An arginine on a strand of the target, with a helix nearby, was the most distinctive residue of this site. The target was a bacterial CopG family transcriptional regulator, and the binder was a nanobody. Every structure and outcome here was predicted, and no binding measurements were involved.

Target sequence: MEKRIGVVGIIVENRLENAPKVNAILSHHASMILGRMGIPDRERDLGLIALVIEGTTDEIGALTGKLGALPGVTVKTALAPPKGEKKK

Starting nanobody: QVQLQESGGGTVQPGGSLKLSCSAAPERISDRFSVGWFRQAPGQEREFVAGIGGRGGGTYYADSVKGRFTISRDNAMNAVYLQMNSVKAEDTAVYYCAAFAALNWSFRSDEAFYWGQGTQVTVSS

Backbone model:
């Protein structure tokens, strides 16, 4: 399985309840997370997290699926093209 | 999941030396993780001491330990070390290692994925 590199954006609503859950999921998948940055927005009660990730599509899907299953957590992923491919 | 374990703590005289180790199981501490050492004295907040970045990252030190402490990594031994030289009474604390994303070189404690249980270092005459 070819490893893919990309970014994941995570918006965490209801931070008191969801931040511990999101953090547990991130720690479970920590080996595929190359970079992590989090910024709170206390006025909107949001957590904003950016990840740089490297993994197979199955591994990335497991991470993003768990995060997206949490009520109030939004996840968006952008993957670099597979090695050697270009968009037409 | 990674379990981190510190070792090498103990009592040392002022001006002396100690070497702390941070090891991991079952997964290895490869250069895919940044590793930081932190310490906490009674009644104080946990503070950063030293860090070593993953993926070609460098070493980082708190001002209070620069020139006295050295962090290093041995991937073959699956360990990160903190060499403590010229120790002072204010170095007395419980020392913890923590693992971070490989490109995390800021070592913010709330971004750690894993923490060790801690090892006591006591500097006493």
């Amino acid at each position: 399985m070819e490893k893919r590199i990309g970014v994941v954006g995570i918006i965490v609503e209801n931070r008191l309840e969801n931040a511990p859950k999101v953090n547990a999921i991130l720690s479970h998948h920590a080996s595929m997370i190359l970079g992590r940055m989090g910024i709170p927005d206390r006025e909107r009660d949001l957590g904003l997290i950016a990840l740089v990730i490297e993994g197979t599509t199955d591994e990335i899907g497991a991470l993003t699926g768990k995060l997206g299953a949490l009520p109030g957590v939004t996840v968006k992923t952008a993957l670099a093209p597979p090695k050697g491919e270009k968009k037409k | 999941q990674v379990q981190l374990q510190e070792s090498g703590g103990g009592t040392v005289q002022p001006g002396g030396s100690l070497k702390l180790s941070c090891s991991a199981a079952p997964e290895r501490i490869s250069d895919r993780f940044s590793v930081g050492w932190f310490r906490q004295a009674p009644g104080q907040e946990r503070e950063f001491v030293a860090g070593i970045g993953g993926r070609g990252g460098g070493t980082y030190y708190a001002d209070s330990v620069k020139g006295r402490f050295t962090i290093s990594r041995d991937n073959a031994m699956n360990a990160v070390y903190l060499q403590m030289n010229s120790v002072k009474a204010e170095d007395t604390a419980v020392y913890y290692c923590a693992a971070f994303a490989a490109l995390n070189w800021s070592f913010r404690s709330d971004e750690a994925f894993y923490w060790g249980q801690g090892t006591q270092v006591t500097v006493s005459s």

Numbering runs sequentially along each chain, not by an antibody scheme. The site included the target's helical L26, S27 and A30, loop residue I33, and a strand from L34 to P40 carrying the arginine, R36. Swaps were always made in the binder and compared with the baseline, the best design up to that point.

The first round, F33R, replaced a CDR1 ring that rested on target A30. Predicted binding worsened, and the swap was dropped. The variant could not be placed reliably on the target. A long, charged side chain was probably a poor partner for alanine's methyl group.

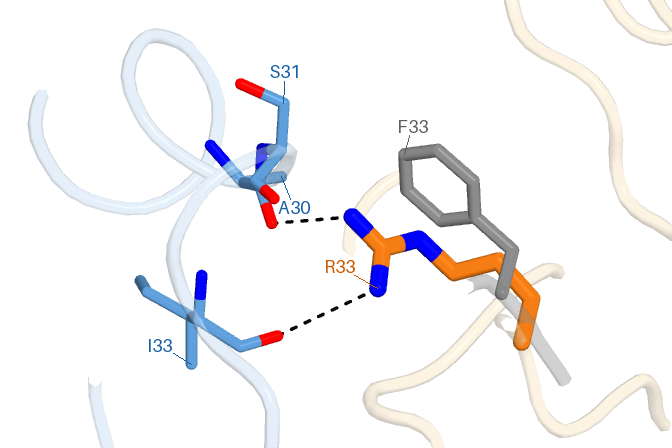
F33R near target A30, S31 and I33, with the old side chain gray, the new one orange and the target's residues blue. Here and below, any dashes link polar atoms that lie close in one sampled model; the discussion ignores those that don't recur across predictions.

Round 2 tried F113H in CDR3. The phenylalanine lay against target L26, S27, A30, I33 and R36, and its backbone hydrogen-bonded to S27. The model scored this as a loss for binding, so F113 stayed. No dependable pose emerged, perhaps because a smaller, more polar ring suited this largely nonpolar patch less well.

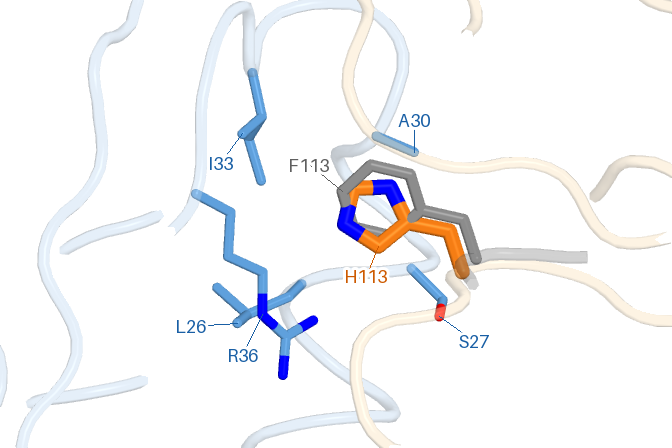
F113H with target L26, S27, A30, I33 and R36.

Round 3 combined R32K + A102I + F113M. R32 in CDR1 grazed target S31, A102 in CDR3 made a backbone-to-backbone hydrogen bond with target L34, and F113 covered its patch. The variant was predicted to bind less tightly than the baseline and was discarded. Its placement was uncertain. Losing the ring was a plausible cause, but the three swaps could not be separated.

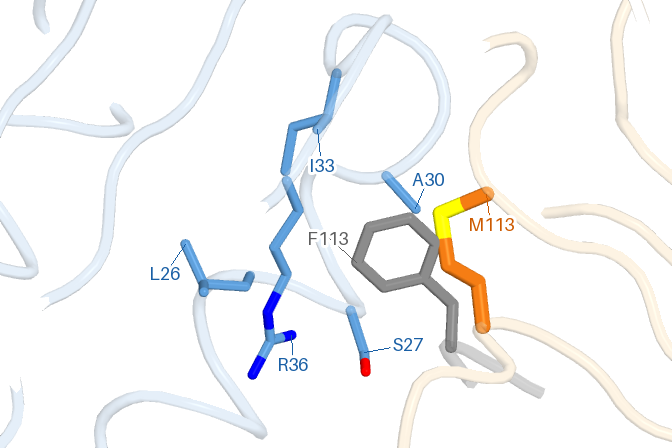
F113M with target L26, S27, A30, I33 and R36.

In round 4, E111D shortened a CDR3 glutamate that only brushed target R36, M37 and G38. Predicted binding got far better, and this became the baseline. D111 packed against R36 and M37 and hydrogen-bonded to the G38 backbone, while binder R108 gained its own bond to that backbone. With the charge unchanged, the benefit likely came from length: one methylene fewer let the carboxylate sit snugly against the strand.

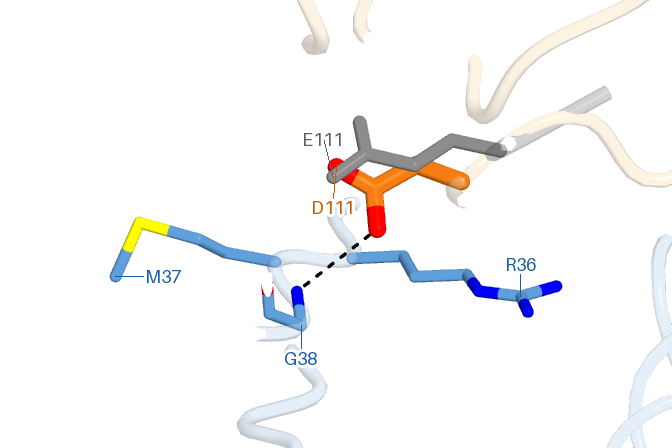
E111D with target R36, M37 and G38.

Round 5 tested R55M + N104H + Y114R. R55 in CDR2, salt-bridged to target E54 in the starting design, now only skimmed E54 and L34. In CDR3, N104 hydrogen-bonded to the backbone of target R36, and Y114 lay on target S27 and A30, bonding to the S27 backbone. Computed binding worsened sharply, and none of the swaps was kept. With no trustworthy pose, the loss could not be traced to any one of them.

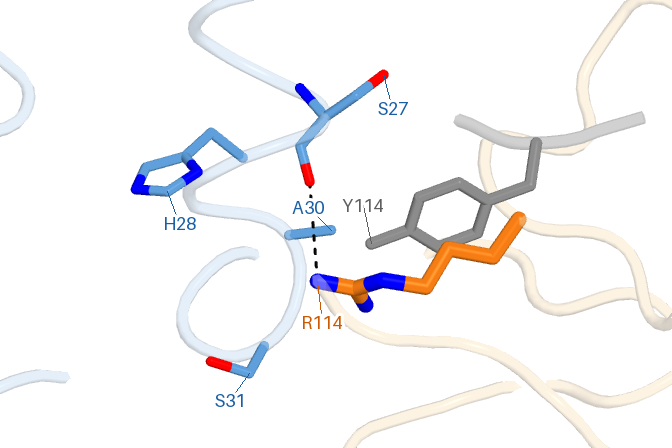
Y114R with target S27, H28, A30 and S31.

Round 6 made R55S alone, removing the arginine that skimmed target L34 and E54. For predicted binding this was a non-event, and the baseline stood. Serine made no lasting contact with the target. R55 apparently contributed little by then, which cast suspicion on the other two swaps of round 5.

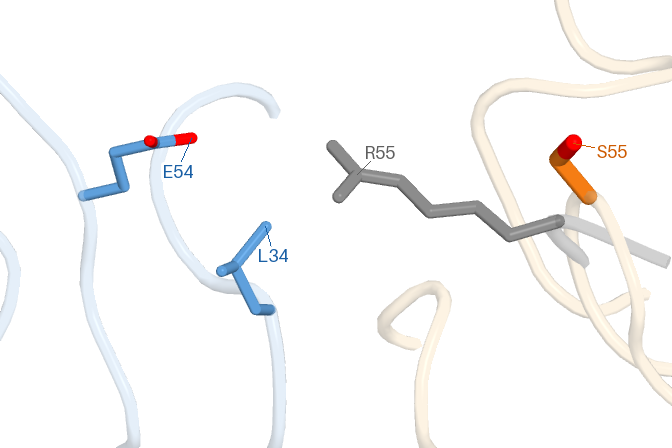
R55S with target L34 and E54.

Round 7 brought A101L + D110Q + D111W, all in CDR3. A101 sat against target I33, L34 and G35, the backbone of D110 bonded to target R36, and D111 held target R36, M37 and G38. This variant was expected to bind far less tightly and was set aside. The model found no convincing pose. Enlarging two closely packed residues may have crowded the strand, though neither swap was tested alone.

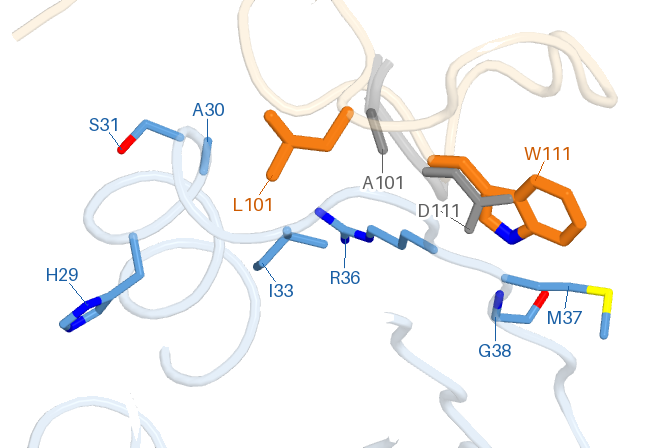
A101L and D111W laid onto the earlier design's pose, with target residues including I33, R36, M37 and G38.

In round 8, F113W enlarged the ring that contacted target L26, A30, I33 and R36 and whose backbone bonded to S27. Modelled binding got much worse, so phenylalanine remained. The variant had no reliable placement, suggesting that the space between helix and strand could not take a double ring.

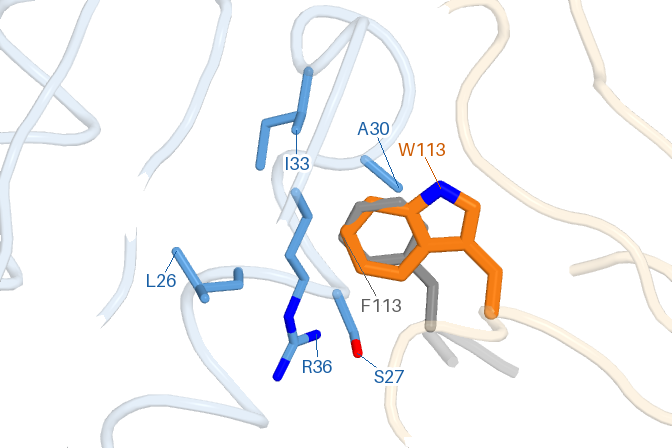
F113W with target L26, S27, A30, I33 and R36.

Round 9, F33P, returned to the CDR1 ring on target A30. Predicted binding worsened, and the swap was not kept. Proline made no steady target contact, and binder Y114 also lost its packing on A30. As with arginine, the cost probably came from giving up a ring that helped cover this face of the helix.

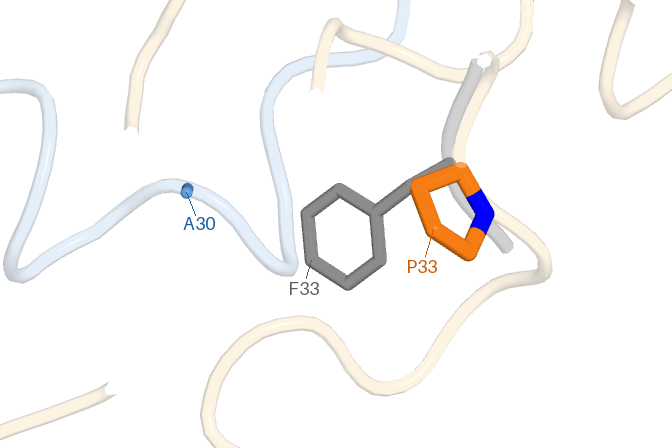
F33P with target A30.

Round 10 tried D110W, where the aspartate had engaged target R36 through its own backbone. The model counted this a gain for binding, and it became the baseline. W110 kept that bond, packed on target G38 and P40, and hydrogen-bonded to the G38 backbone, while binder R108 lost its bond there. Tryptophan likely suited the spot because glycine and proline offer a surface for a broad ring, and the indole NH can bond to exposed backbone.

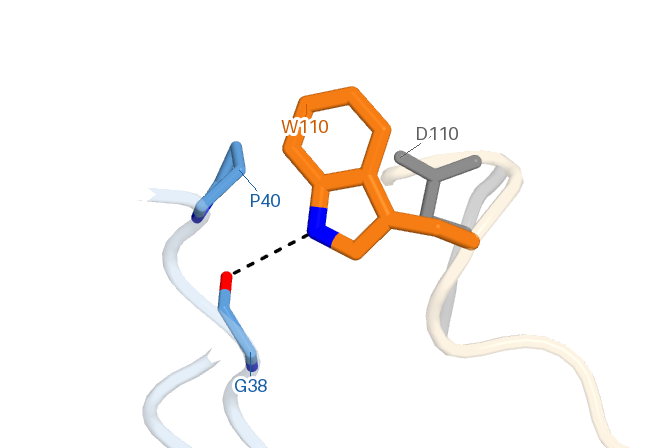
D110W with target G38 and P40.

Round 11 combined A102R + S106N + Y114F in CDR3. A102 by now only grazed target I33 and L34, S106 had no steady contact, and Y114 packed on target A30 and bonded to the backbone of target S27. The variant was predicted to bind more tightly, and all three swaps entered the baseline. R102 still only grazed the target, N106 stayed clear of it, and F114 packed on S27 and A30. The tyrosine's hydrogen bond seemed dispensable, but the contacts did not show which swap produced the gain.

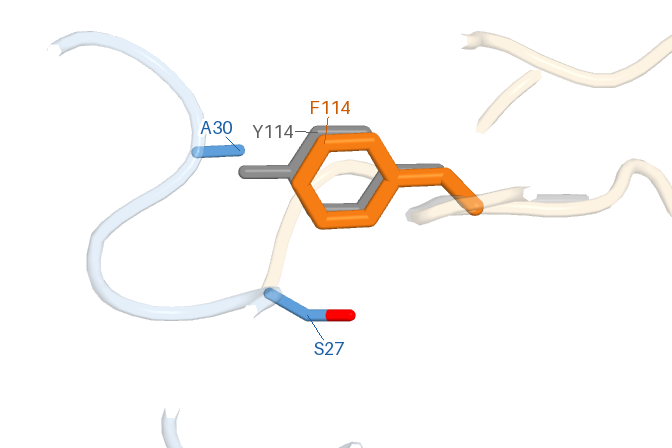
Y114F with target S27 and A30.

In round 12, D111L replaced the aspartate that packed on target R36 and M37 and bonded to the G38 backbone. Predicted binding got far worse, and D111 stayed. Leucine touched only R36. Binder R102 gained a backbone bond with target L34, but binder N104 lost its bond to R36 and W110 came off target P40. Leucine has roughly aspartate's shape without its polar tip, so that tip probably helped seat the whole loop.

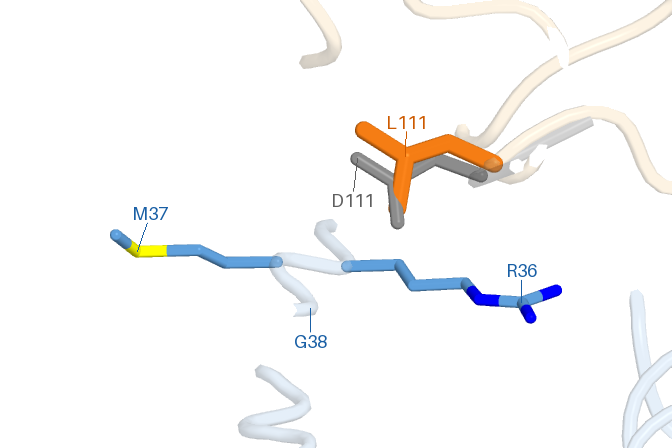
D111L with target R36, M37 and G38.

Round 13, W110F, shrank the ring that lay on target G38 and P40 and bonded to the G38 backbone. Computed binding worsened, so tryptophan was retained. F110 kept the backbone bond to target R36 and the packing on G38, but lost both P40 and the G38 hydrogen bond. Tryptophan's reach and its NH may each have mattered.

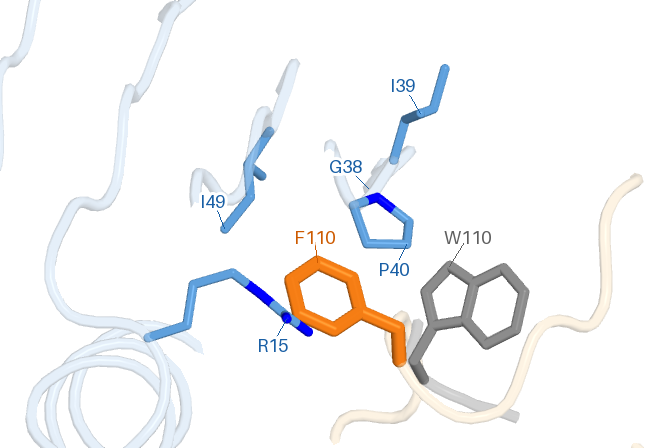
W110F with target residues including G38, I39 and P40.

Round 14 tested L103F + W110D + D111E. L103 in CDR3 packed on target L34 and paired with its backbone, while W110 and D111 held the target strand from R36 to P40. The prediction was a large loss for binding, and the baseline stood. F103 kept leucine's contacts, D110 only brushed target N23 and R36, and E111 kept R36 and the G38 bond but lost M37. Binder R102 gained a backbone bond with L34, whereas A101 lost L34, and N104 and F113 lost R36. Undoing two earlier gains was the likely cause, leaving the effect of L103F unknown.

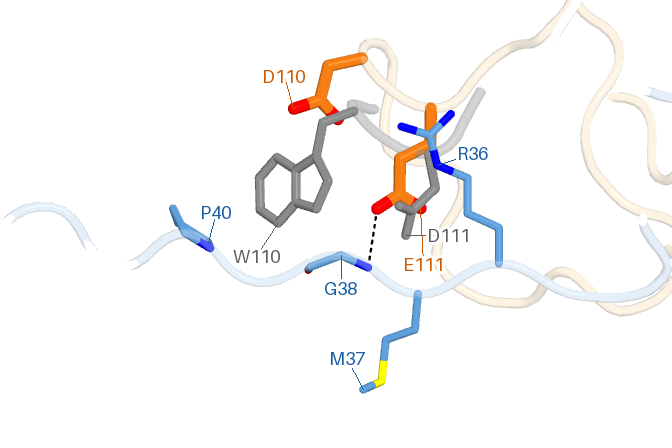
D111E and W110D with target R36, M37, G38 and P40.

Round 15 repeated F113H on the newer baseline, where the ring touched target L26, S27, A30, I33 and R36. The variant was predicted to bind less tightly and was dropped. This time it had a pose: histidine kept most of the packing and the backbone bond to S27, and added a hydrogen bond to R36. That bond apparently did not repay the cost of burying a polar ring.

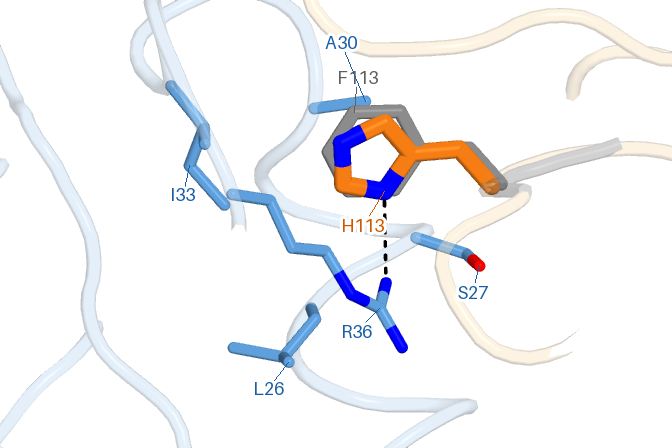
F113H with target L26, S27, A30, I33 and R36.

In round 16, L103I altered the branching of the residue that packed on target L34 and paired with its backbone. Predicted binding stayed about where it was, and leucine was kept. I103 preserved the backbone bond but not the packing. Binder A101 lost target I33 and L34, and N104 lost its bond to target R36, while binder Q1 bonded to target H28 and R102 to the L34 backbone. These changes may have offset one another.

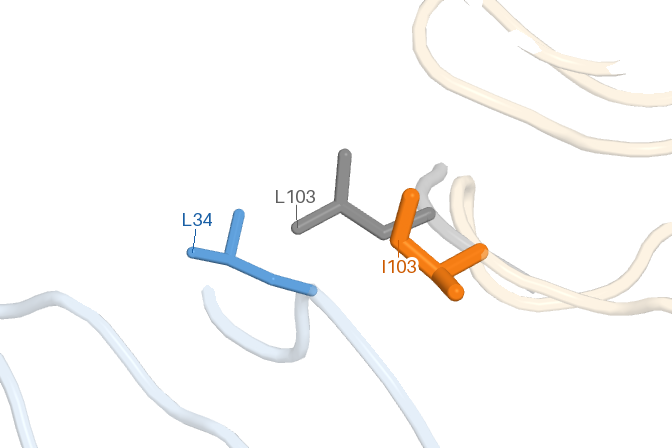
L103I with target L34.

Round 17, F114Q, replaced the ring lying on target S27 and A30. Modelled binding worsened greatly, and F114 stayed. Glutamine only brushed S27. A flexible polar chain probably could not supply the flat surface that tyrosine and phenylalanine had both laid against the helix.

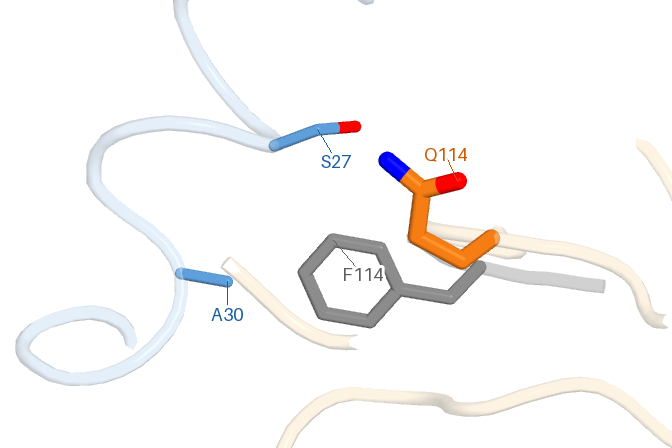
F114Q with target S27 and A30.

Round 18 tried F113D at the ring spanning target L26, S27, A30, I33 and R36. The model made this a large loss for binding, and it was discarded. No credible pose was found. Despite the nearby positive charge of R36, a short acid probably left the nonpolar patch uncovered and was costly to bury.

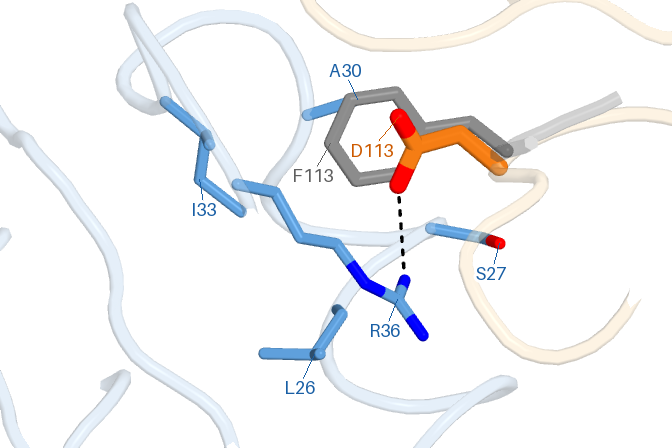
F113D with target L26, S27, A30, I33 and R36.

The best design overall came from round 11 and carried A102R + S106N + D110W + E111D + Y114F. It was predicted to bind far better than the starting nanobody, with a confidently modelled interface.

Final nanobody: QVQLQESGGGTVQPGGSLKLSCSAAPERISDRFSVGWFRQAPGQEREFVAGIGGRGGGTYYADSVKGRFTISRDNAMNAVYLQMNSVKAEDTAVYYCAAFARLNWNFRSWDAFFWGQGTQVTVSS

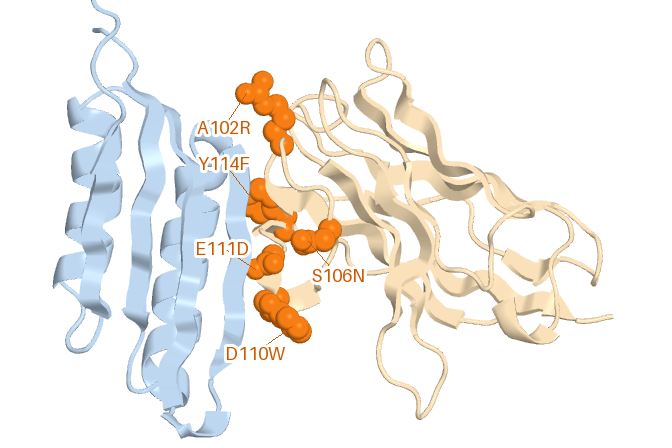
The final complex, with the target pale blue, the binder pale orange and the side chains that differ from the start as orange spheres.

Taken together, the predictions favored a binder that covered the target's helix with rings and followed its strand with backbone-directed hydrogen bonds. On the helix side, they favored phenylalanine at binder 113, against target L26, S27, A30, I33 and R36, and aromatic rings at binder 33 and 114 over target A30. Along the strand, they favored the short aspartate at binder 111, bonded to the target's G38 backbone, and tryptophan at 110, reaching target P40. Binder A101, L103 and N104 completed the interface, though their side-chain needs were less well tested, and position 103 accepted isoleucine. Binder R55 appeared dispensable. The changes to avoid were a polar, charged or larger residue at 113, loss of the ring at 33 or 114, a smaller residue at 110, and a longer or nonpolar one at 111.